The target was the molybdate transport system regulatory protein from Lachnospiraceae, possibly a single domain of it.

Target sequence: MNYNYKVWLVNDDNVKFFGTGPMNLLKKTNELGSLNKAAQEMNMSYSKAFALIKKCENELSTKLLIRQVGGRDGGGSYITEEAKEFIQKYDDFNRRSNDAIKKIYNEIF

Starting nanobody, numbered sequentially along the chain: QVQLQESGGGLVQAGGSLRLSCAASGSIGGILGVTWYRQAPGKQREWVATMAFNGDTDYASSVEGRFTLSRDNAKNTVYLQMNSLKPEDTAVYYCNLDTLRGEYWGQGTQVTVSS

This is the structural model for those sequences.
């Protein structure tokens, strides 16, 4: 027996705008240099991936992707310094939350 | 340089329809996607709908089934058809164009839905 959980971020209207999905999309985009390739690896349509990025950028009031001239399948892309910082904060939040939940799980089960 | 012209806003009664246009002029090249946002008075701007370069669309749950994106590539224009309008759809609607050369915003067009 084991456990699992998910944590996501919401705006002031309780609308989800960030979680492990958008985080992995940004990381994969930076690794592969292409939003389209990242979406394909995640079994996500390009339109959904593009919309997730635009939604996150809007909620954070900052750019998360940098485009390069001459990109092919939706342009060449990598993440901004702001995106890297936000991902690090979310990773830290996720890790610390998991440690706390693991302690509670081991106490109860 | 690229300029965006939004149009089609106005006053309409609940249940009515409007079609917004986002027309781009200049040497656009390499369209990646078009996104509509809206901002109601006193609220944060919210994402409404996106059309990717391949024509696929995605919509906010609050407008899905009521709003439809379409495009006319000959006119470099994207349309947002808004049906079954509700008072909560009242906002300034902004068009955002992503291209290989940059991101561009329109000035916004007011949509007012009376009950």
């Amino acid at each position: 027996m084991n456990y699992n959980y998910k944590v996501w971020l919401v705006n002031d209207d309780n609308v989800k705008f960030f979680g492990t999905g958008p985080m992995n999309l940004l990381k994969k985009t930076n690794e592969l240099g292409s939003l389209n390739k990242a979406a394909q690896e995640m079994n996500m349509s390009y339109s959904k991936a593009f919309a997730l990025i635009k939604k996150c950028e809007n909620e954070l009031s900052t750019k998360l992707l940098i485009r390069q001239v001459g990109g092919r399948d939706g342009g060449g892309s990598y993440i901004t310094e702001e995106a890297k910082e936000f991902i690090q904060k979310y990773d830290d939040f996720n890790r610390r939350s998991n440690d706390a939940i693991k302690k509670i799980y081991n106490e109860i089960f | 340089q690229v300029q965006l012209q939004e149009s089609g806003g106005g006053l309409v009664q609940a249940g009515g329809s409007l079609r917004l246009s986002c027309a781009a002029s200049g040497s656009i090249g390499g369209i990646l996607g078009v996104t509509w946002y809206r901002q109601a008075p006193g609220k944060q701007r919210e994402w409404v709908a996106t059309m990717a370069f391949n024509g696929d669309t995605d919509y906010a749950s609050s407008v899905e089934g009521r709003f439809t994106l379409s495009r006319d590539n000959a006119k470099n224009t994207v349309y947002l058809q808004m049906n079954s309008l509700k008072p909560e759809d009242t906002a300034v609607y902004y068009c955002n164009l992503d291209t290989l050369r940059g991101e561009y915003w329109g000035q916004g067009t007011q949509v007012t839905v009376s009950s």

All structures and binding outcomes described here came from computation, not from experiment.

## Mutant 1: T50L and T57S

In the binder's CDR2, Thr50 rested against Phe50 and Ala51 of a target helix, while Thr57 grazed the target's Ser47. Owing to T50L and T57S, the complex was predicted to strengthen, and this mutant became the working design.

Leu50 reached the target's Ser47, Phe50 and Lys54, and Ser57 remained marginal. The longer hydrophobic side chain may have covered more of the helix, although neither change was tested alone.

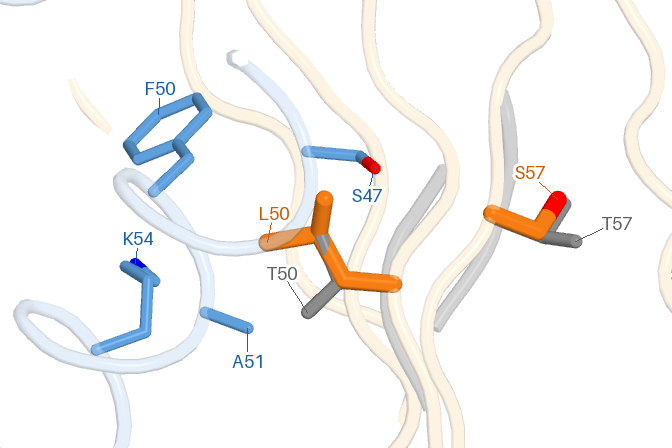
T50L and T57S beside target Ser47, Phe50, Ala51 and Lys54, with old side chains gray, new ones orange and target residues blue. Throughout, dashed lines are the polar contacts of just the one model drawn; the text follows the consensus of the predictions, so the two can differ.

## Mutant 2: L32Y, F53Y and S57R

The binder's Leu32, in CDR1, lay against target Phe50, its Phe53 met target Tyr46, and its Ser57 skimmed Ser47. Given these three changes, the mutant was expected to fall far short of the working design in binding.

No reliable pose emerged. All three replacements were larger and might have crowded the interface, but the cause could not be located.

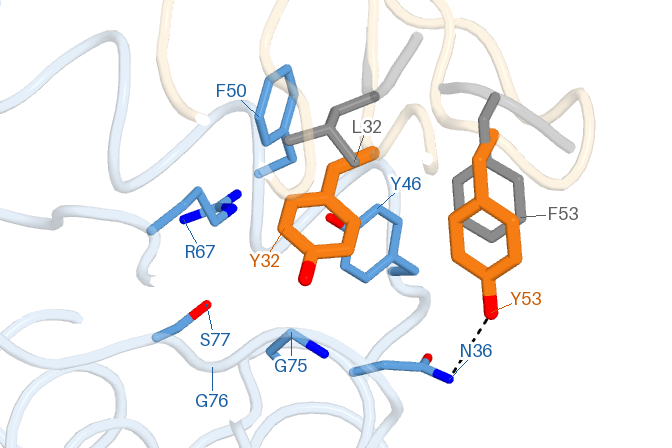
L32Y and F53Y, with target residues including Tyr46, Phe50 and Arg67.

## Mutant 3: L32I, F53L and S57N

The same binder positions, facing the target's Phe50, Tyr46 and Ser47 respectively, received different residues. The sequence containing L32I, F53L and S57N was predicted to bind more loosely and was set aside.

Ile32 touched target Phe50 and Arg67, and Asn57 stayed peripheral, but Leu53 found no stable partner. Losing the contact with Tyr46 was a plausible cause, though not an isolated one.

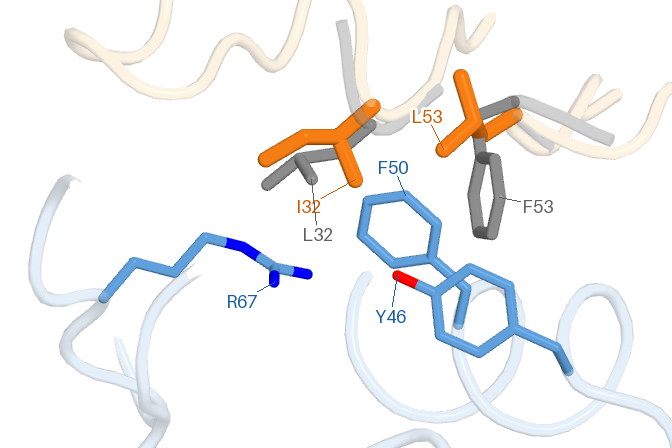
L32I and F53L near target Tyr46, Phe50 and Arg67.

## Mutant 4: E103Q

Glu103, in the binder's CDR3, formed salt bridges with the target's Lys54 and Lys63. If the binder took on E103Q, its engagement would likely be severely impaired, so the glutamate stayed.

Gln103 retained only a hydrogen bond to Lys54. Glutamine has nearly the shape of glutamate but no charge, so the likely problem was giving up electrostatic attraction with no new packing to compensate.

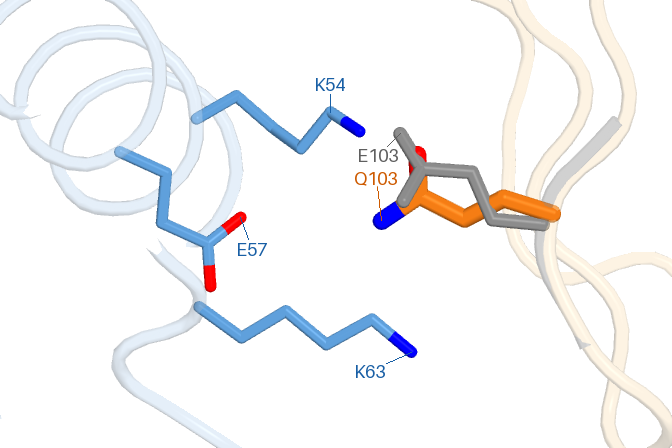
E103Q with target Lys54, Glu57 and Lys63.

## Mutant 5: L32F and L50V

The binder's Leu32 contacted target Phe50, and its Leu50 spanned Ser47, Phe50 and Lys54. The L32F and L50V mutant was expected to bind about as avidly as the working design, which was retained.

The binder adopted a different pose, with Val50 against the target's Tyr46, Ser47 and Phe50, and Phe32 lacking a lasting contact. Similar predicted binding could thus conceal a rearranged interface.

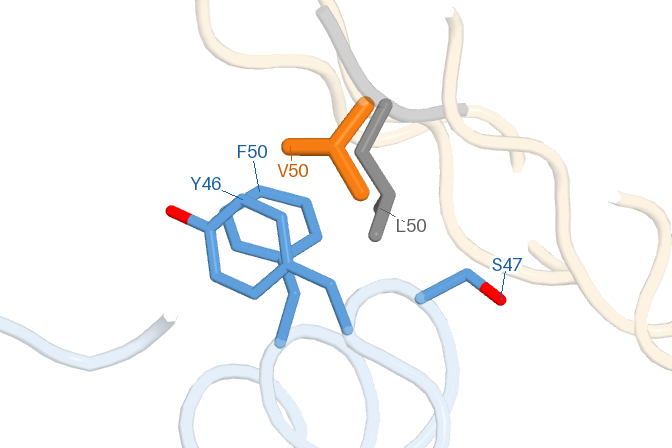
L50V near target Tyr46, Ser47 and Phe50, with the old binder laid onto the new pose.

## Mutant 6: F53P

Phe53 of CDR2 leaned on the target's Tyr46. The short version for F53P: likely worse binding, so it was not kept.

Pro53 touched both Tyr46 and Phe50 of the target, and the binder's Asn54 also reached Tyr46. However, binder Leu32 and Asp98 lost their hold on Phe50. Proline restricts the backbone, and in this setting its local gains apparently did not repay the losses elsewhere.

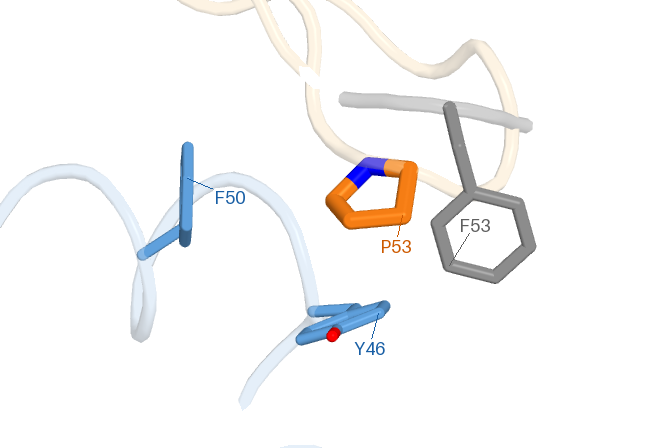
F53P beside target Tyr46 and Phe50.

## Mutant 7: S57F, D98S and L100G

The binder's Ser57 brushed target Ser47. In CDR3, Asp98 lay against target Phe50 and formed a salt bridge with Lys54, while Leu100 had no consistent partner. Owing to these three changes, the modelled complex weakened greatly, and they were discarded.

The binder could not be placed with confidence. Removing the charge at 98 was one suspect, but added bulk at 57 or a more flexible loop could also have contributed.

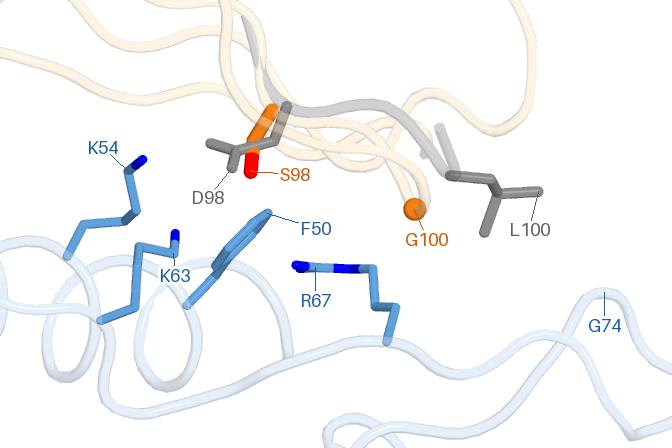
D98S and L100G laid onto the earlier design's pose, near target residues including Phe50, Lys54 and Arg67.

## Mutant 8: D58E

Asp58 of CDR2 touched the target's Lys48 and Ala51 and made a salt bridge with Lys55. Given D58E, the mutant was expected to surpass the working design in binding, and it took over that role.

Glu58 gave up the salt bridge but hydrogen-bonded to target Ser47 and the backbone of Lys48, while nestling against Ser47, Lys48 and Ala51. With the charge unchanged, the benefit probably came from the reach of one extra methylene group.

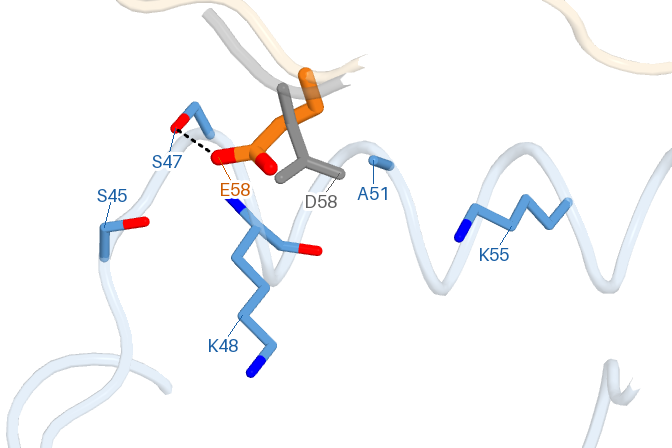
D58E among target Ser45, Ser47, Lys48, Ala51 and Lys55.

## Mutant 9: D56E and E103L

The binder's Asp56 only grazed target Ser47, whereas its Glu103 paired with Lys54 and Lys63. The sequence containing D56E and E103L was predicted to bind far more loosely and was dropped.

There was no dependable pose to inspect. Leucine could not form the salt bridges, which echoed E103Q, although a contribution from D56E could not be excluded.

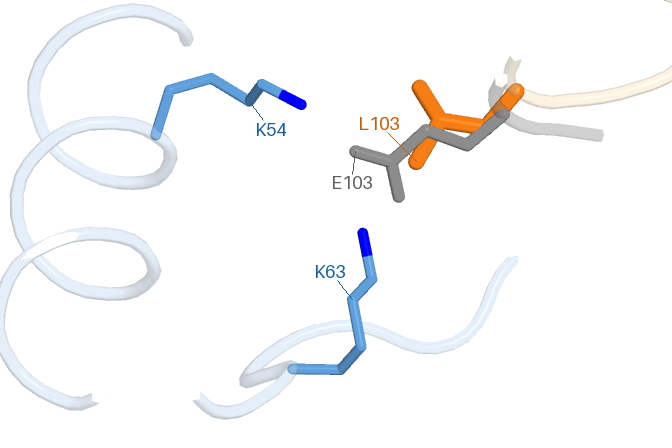
E103L laid onto the earlier design's pose, beside target Lys54 and Lys63.

## Mutant 10: L50S, F53P and E103Y

Binder Leu50 sat against target Phe50 and Lys54, Phe53 met Tyr46, and Glu103 bridged to Lys54 and Lys63. If the binder took on all three changes, its engagement would likely be enhanced, and this mutant became the working design.

Ser50 fitted against the target's Phe50 and Ala51, and Pro53 against Tyr46 and Phe50. Tyr103 lay along Lys63 and Ile66 and hydrogen-bonded to the backbone of Arg67. Elsewhere, binder Thr35 reached Lys54, Tyr37 bonded to that lysine's backbone, and Ala52 met Phe50. Binder Trp47 lost its contact with Lys54, and Glu58 its bond to the Lys48 backbone.

Tyrosine's ring and hydroxyl may have replaced the salt bridges in a way that glutamine and leucine could not. No change could take sole credit, and the result showed that F53P, unfavorable alone, could belong to a favorable combination.

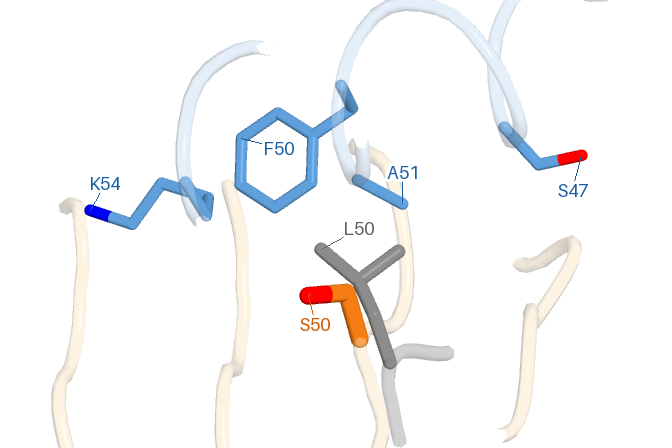
L50S with target Ser47, Phe50, Ala51 and Lys54.

## Mutant 11: P53F and N54D

In CDR2, Pro53 contacted the target's Tyr46 and Phe50, and Asn54 rested on Tyr46. The P53F and N54D mutant was expected to bind less avidly than the working design, which stayed in place.

Phe53 reached only Tyr46, and Asp54 hardly met it. Proline may have suited the loop in its new setting, or a charge may have been unwelcome beside the aromatic ring.

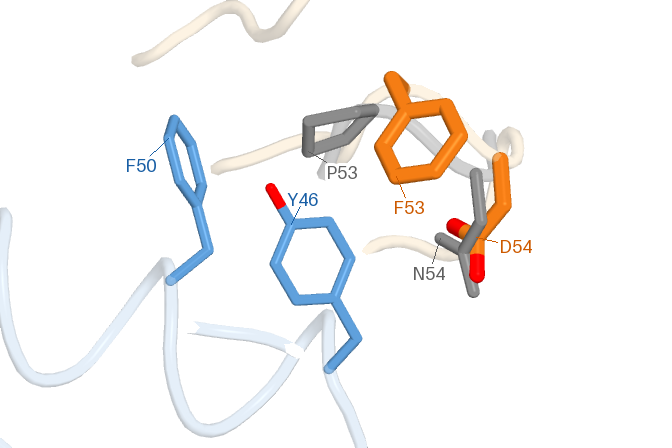
P53F and N54D near target Tyr46 and Phe50.

## Mutant 12: G33M and Y103P

Gly33 of CDR1 made a glancing contact with target Phe50, while binder Tyr103 engaged Lys63, Ile66 and the Arg67 backbone. The short version for G33M and Y103P: likely much worse binding, so neither was kept.

The pose shifted. Met33 pressed against target Tyr46, Ser47 and Phe50, but Pro103 merely brushed Val69. Binder Trp47 gained contacts with Lys54 and Asn58, and Asp98 paired with Arg67, while Thr35 and Tyr37 let go of Lys54 and Tyr37 also left Asn58. Added bulk at 33 and removal of the tyrosine could each have unseated the binder.

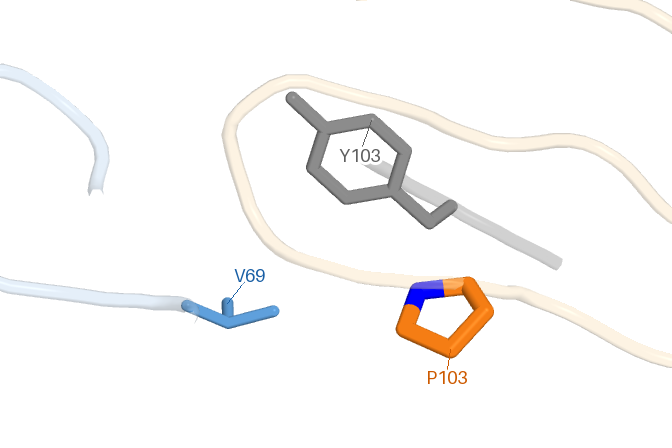
Y103P near target Val69, with the old binder laid onto the new pose.

## Mutant 13: S57D and D98K

The binder's Ser57 still lay at the fringe near target Ser47, and its Asp98 held Phe50 and Lys54. Owing to S57D and D98K, the complex was predicted to weaken sharply, and both were rejected.

No trustworthy pose was obtained. Putting a positive charge where an acid had paired with Lys54 probably caused repulsion, although S57D was not tested separately.

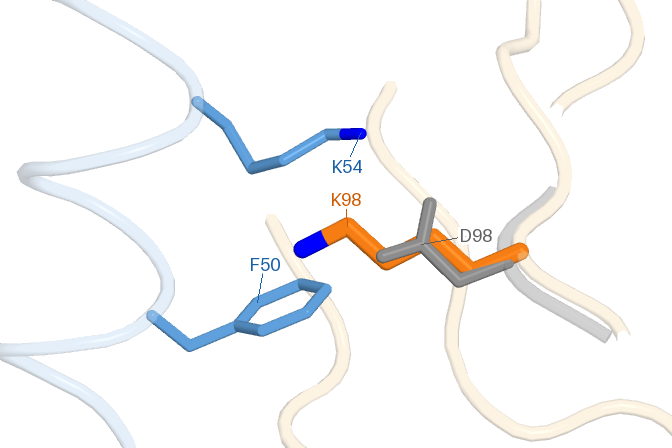
D98K laid onto the earlier design's pose, beside target Phe50 and Lys54.

## Mutant 14: D98Y

Here binder Asp98, with its Phe50 contact and Lys54 salt bridge, was changed alone. Given D98Y, the mutant was expected to fall well short of the working design in binding, so the aspartate remained.

Tyr98 settled against target Phe50 and Arg67 but offered no charge to Lys54, and binder Tyr103 lost Ile66 and the Arg67 backbone. The large ring appeared both to remove an ion pair and to disturb its neighbor.

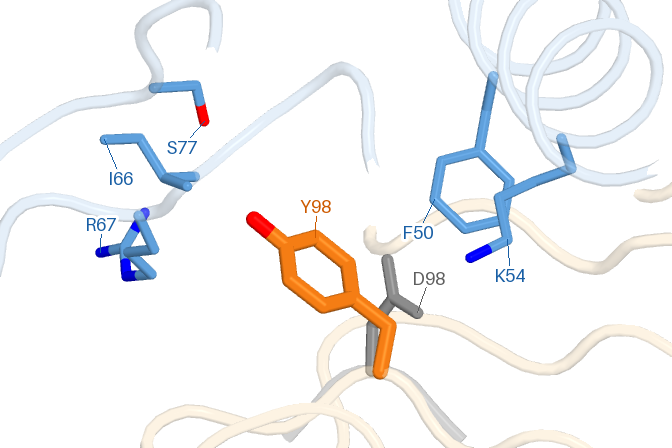
D98Y among target Phe50, Lys54, Ile66, Arg67 and Ser77.

## Mutant 15: N54D, E58D and D98E

Binder Asn54 touched target Tyr46, Glu58 engaged Ser47, Lys48 and Ala51, and Asp98 met Phe50 and Lys54. The sequence containing these three changes was predicted to bind more loosely and was not carried forward.

Asp54 stayed on Tyr46, but Asp58 reached only Ala51. Glu98 made salt bridges with Lys54 and Arg67 while leaving Phe50. In addition, binder Ser50 lost Ala51, Asn96 lost its hydrogen bond to Lys54, and Tyr103 lost Ile66. Together with D58E, this suggested that an acid's length mattered as well as its charge.

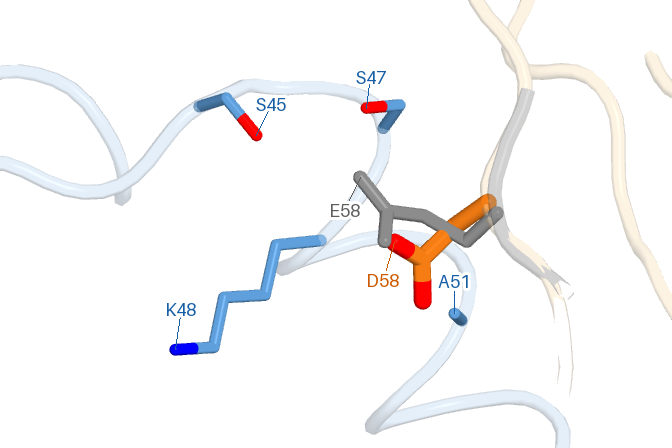
E58D with target Ser45, Ser47, Lys48 and Ala51.

## Mutant 16: D56I

Asp56 of CDR2 scarcely reached the target's Ser47. If the binder took on D56I, its engagement would likely be preserved, and the working design was left as it was.

Ile56 made firmer contact with Ser47, while binder Ala52 slipped off Tyr46. These small effects may have cancelled at the edge of the interface.

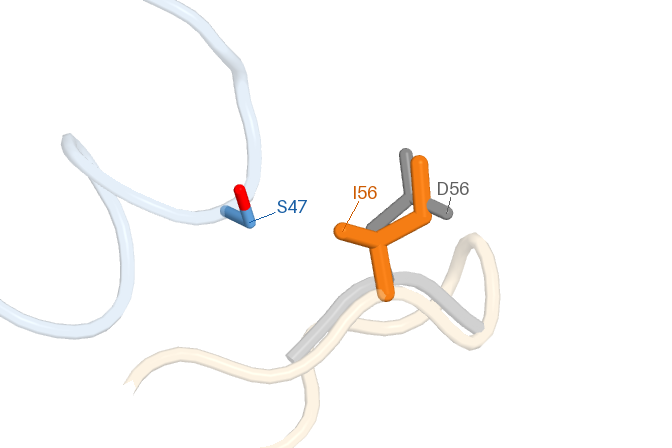
D56I beside target Ser47.

## Mutant 17: L32I

Leu32 of CDR1 now rested against the target's Arg67. The L32I mutant was expected to bind about as well as the working design and was not adopted.

Ile32 kept the same contact, as seemed reasonable for a hydrophobic isomer. This hinted that the other changes had caused the predicted loss in mutant 3, although the background differed.

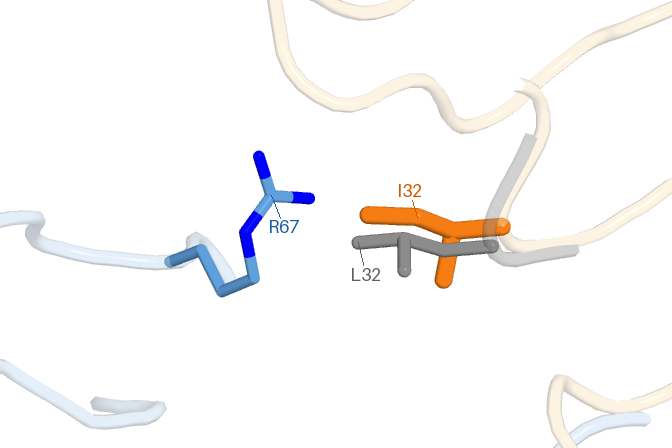
L32I beside target Arg67.

## Mutant 18: L100A

Leu100 of CDR3 hydrogen-bonded through its backbone to the target's Arg67. The short version for L100A: likely no change in binding, so the leucine stayed.

Ala100 made the same bond. Because the interaction used the main chain, trimming the side chain presumably cost little.

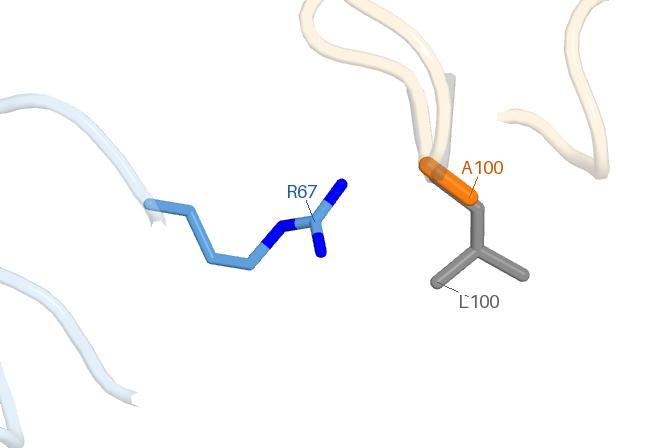
L100A beside target Arg67.

## The final design

The best design overall was mutant 10, which differed from the start by T50S, F53P, T57S, D58E and E103Y. It had a confidently modelled interface and was predicted to bind far better than the starting nanobody.

Final sequence: QVQLQESGGGLVQAGGSLRLSCAASGSIGGILGVTWYRQAPGKQREWVASMAPNGDSEYASSVEGRFTLSRDNAKNTVYLQMNSLKPEDTAVYYCNLDTLRGYYWGQGTQVTVSS

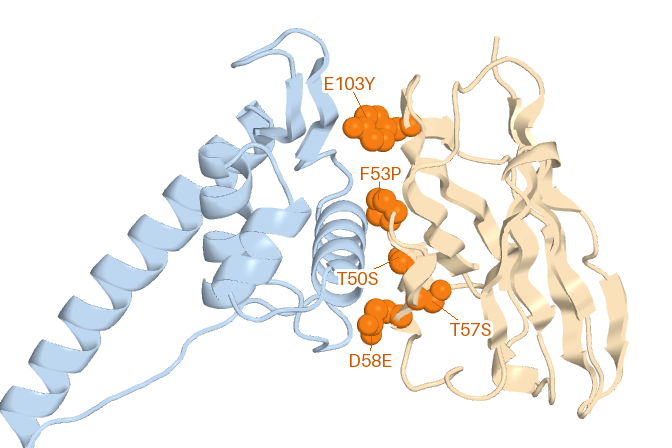
The final complex, with the target pale blue, the binder pale orange and side chains that differ from the start as orange spheres.

## What the target wanted

The predictions favored close coverage of the target helix running from Tyr46 to Asn58. In the binder's CDR2, compact Ser50, Ala52 and Pro53 fitted around the target's Phe50, though serine and proline were favored only in a combination with Tyr103. Neutral Asn54 covered Tyr46, and position 58 preferred glutamate, long enough to hydrogen-bond to Ser47. Framework residues Tyr37, Arg45 and Trp47 held the helix farther along, but were never varied.

The target's Lys54 was a focal point, met by binder Thr35, Tyr37, Asn96 and Asp98. The predictions favored a short acid at 98, since every mutant replacing it fared worse. Position 103 seemed to need either glutamate to pair with the lysines or, as in the best design, tyrosine to cover Lys63 and Ile66 and bond to the Arg67 backbone. Binder positions 32, 56 and 100 tolerated isoleucine, isoleucine and alanine respectively.

The changes to avoid, by these predictions, were bulk or loss of negative charge at 98, shortening the acid at 58, and any replacement at 103 that surrendered its contacts without supplying others.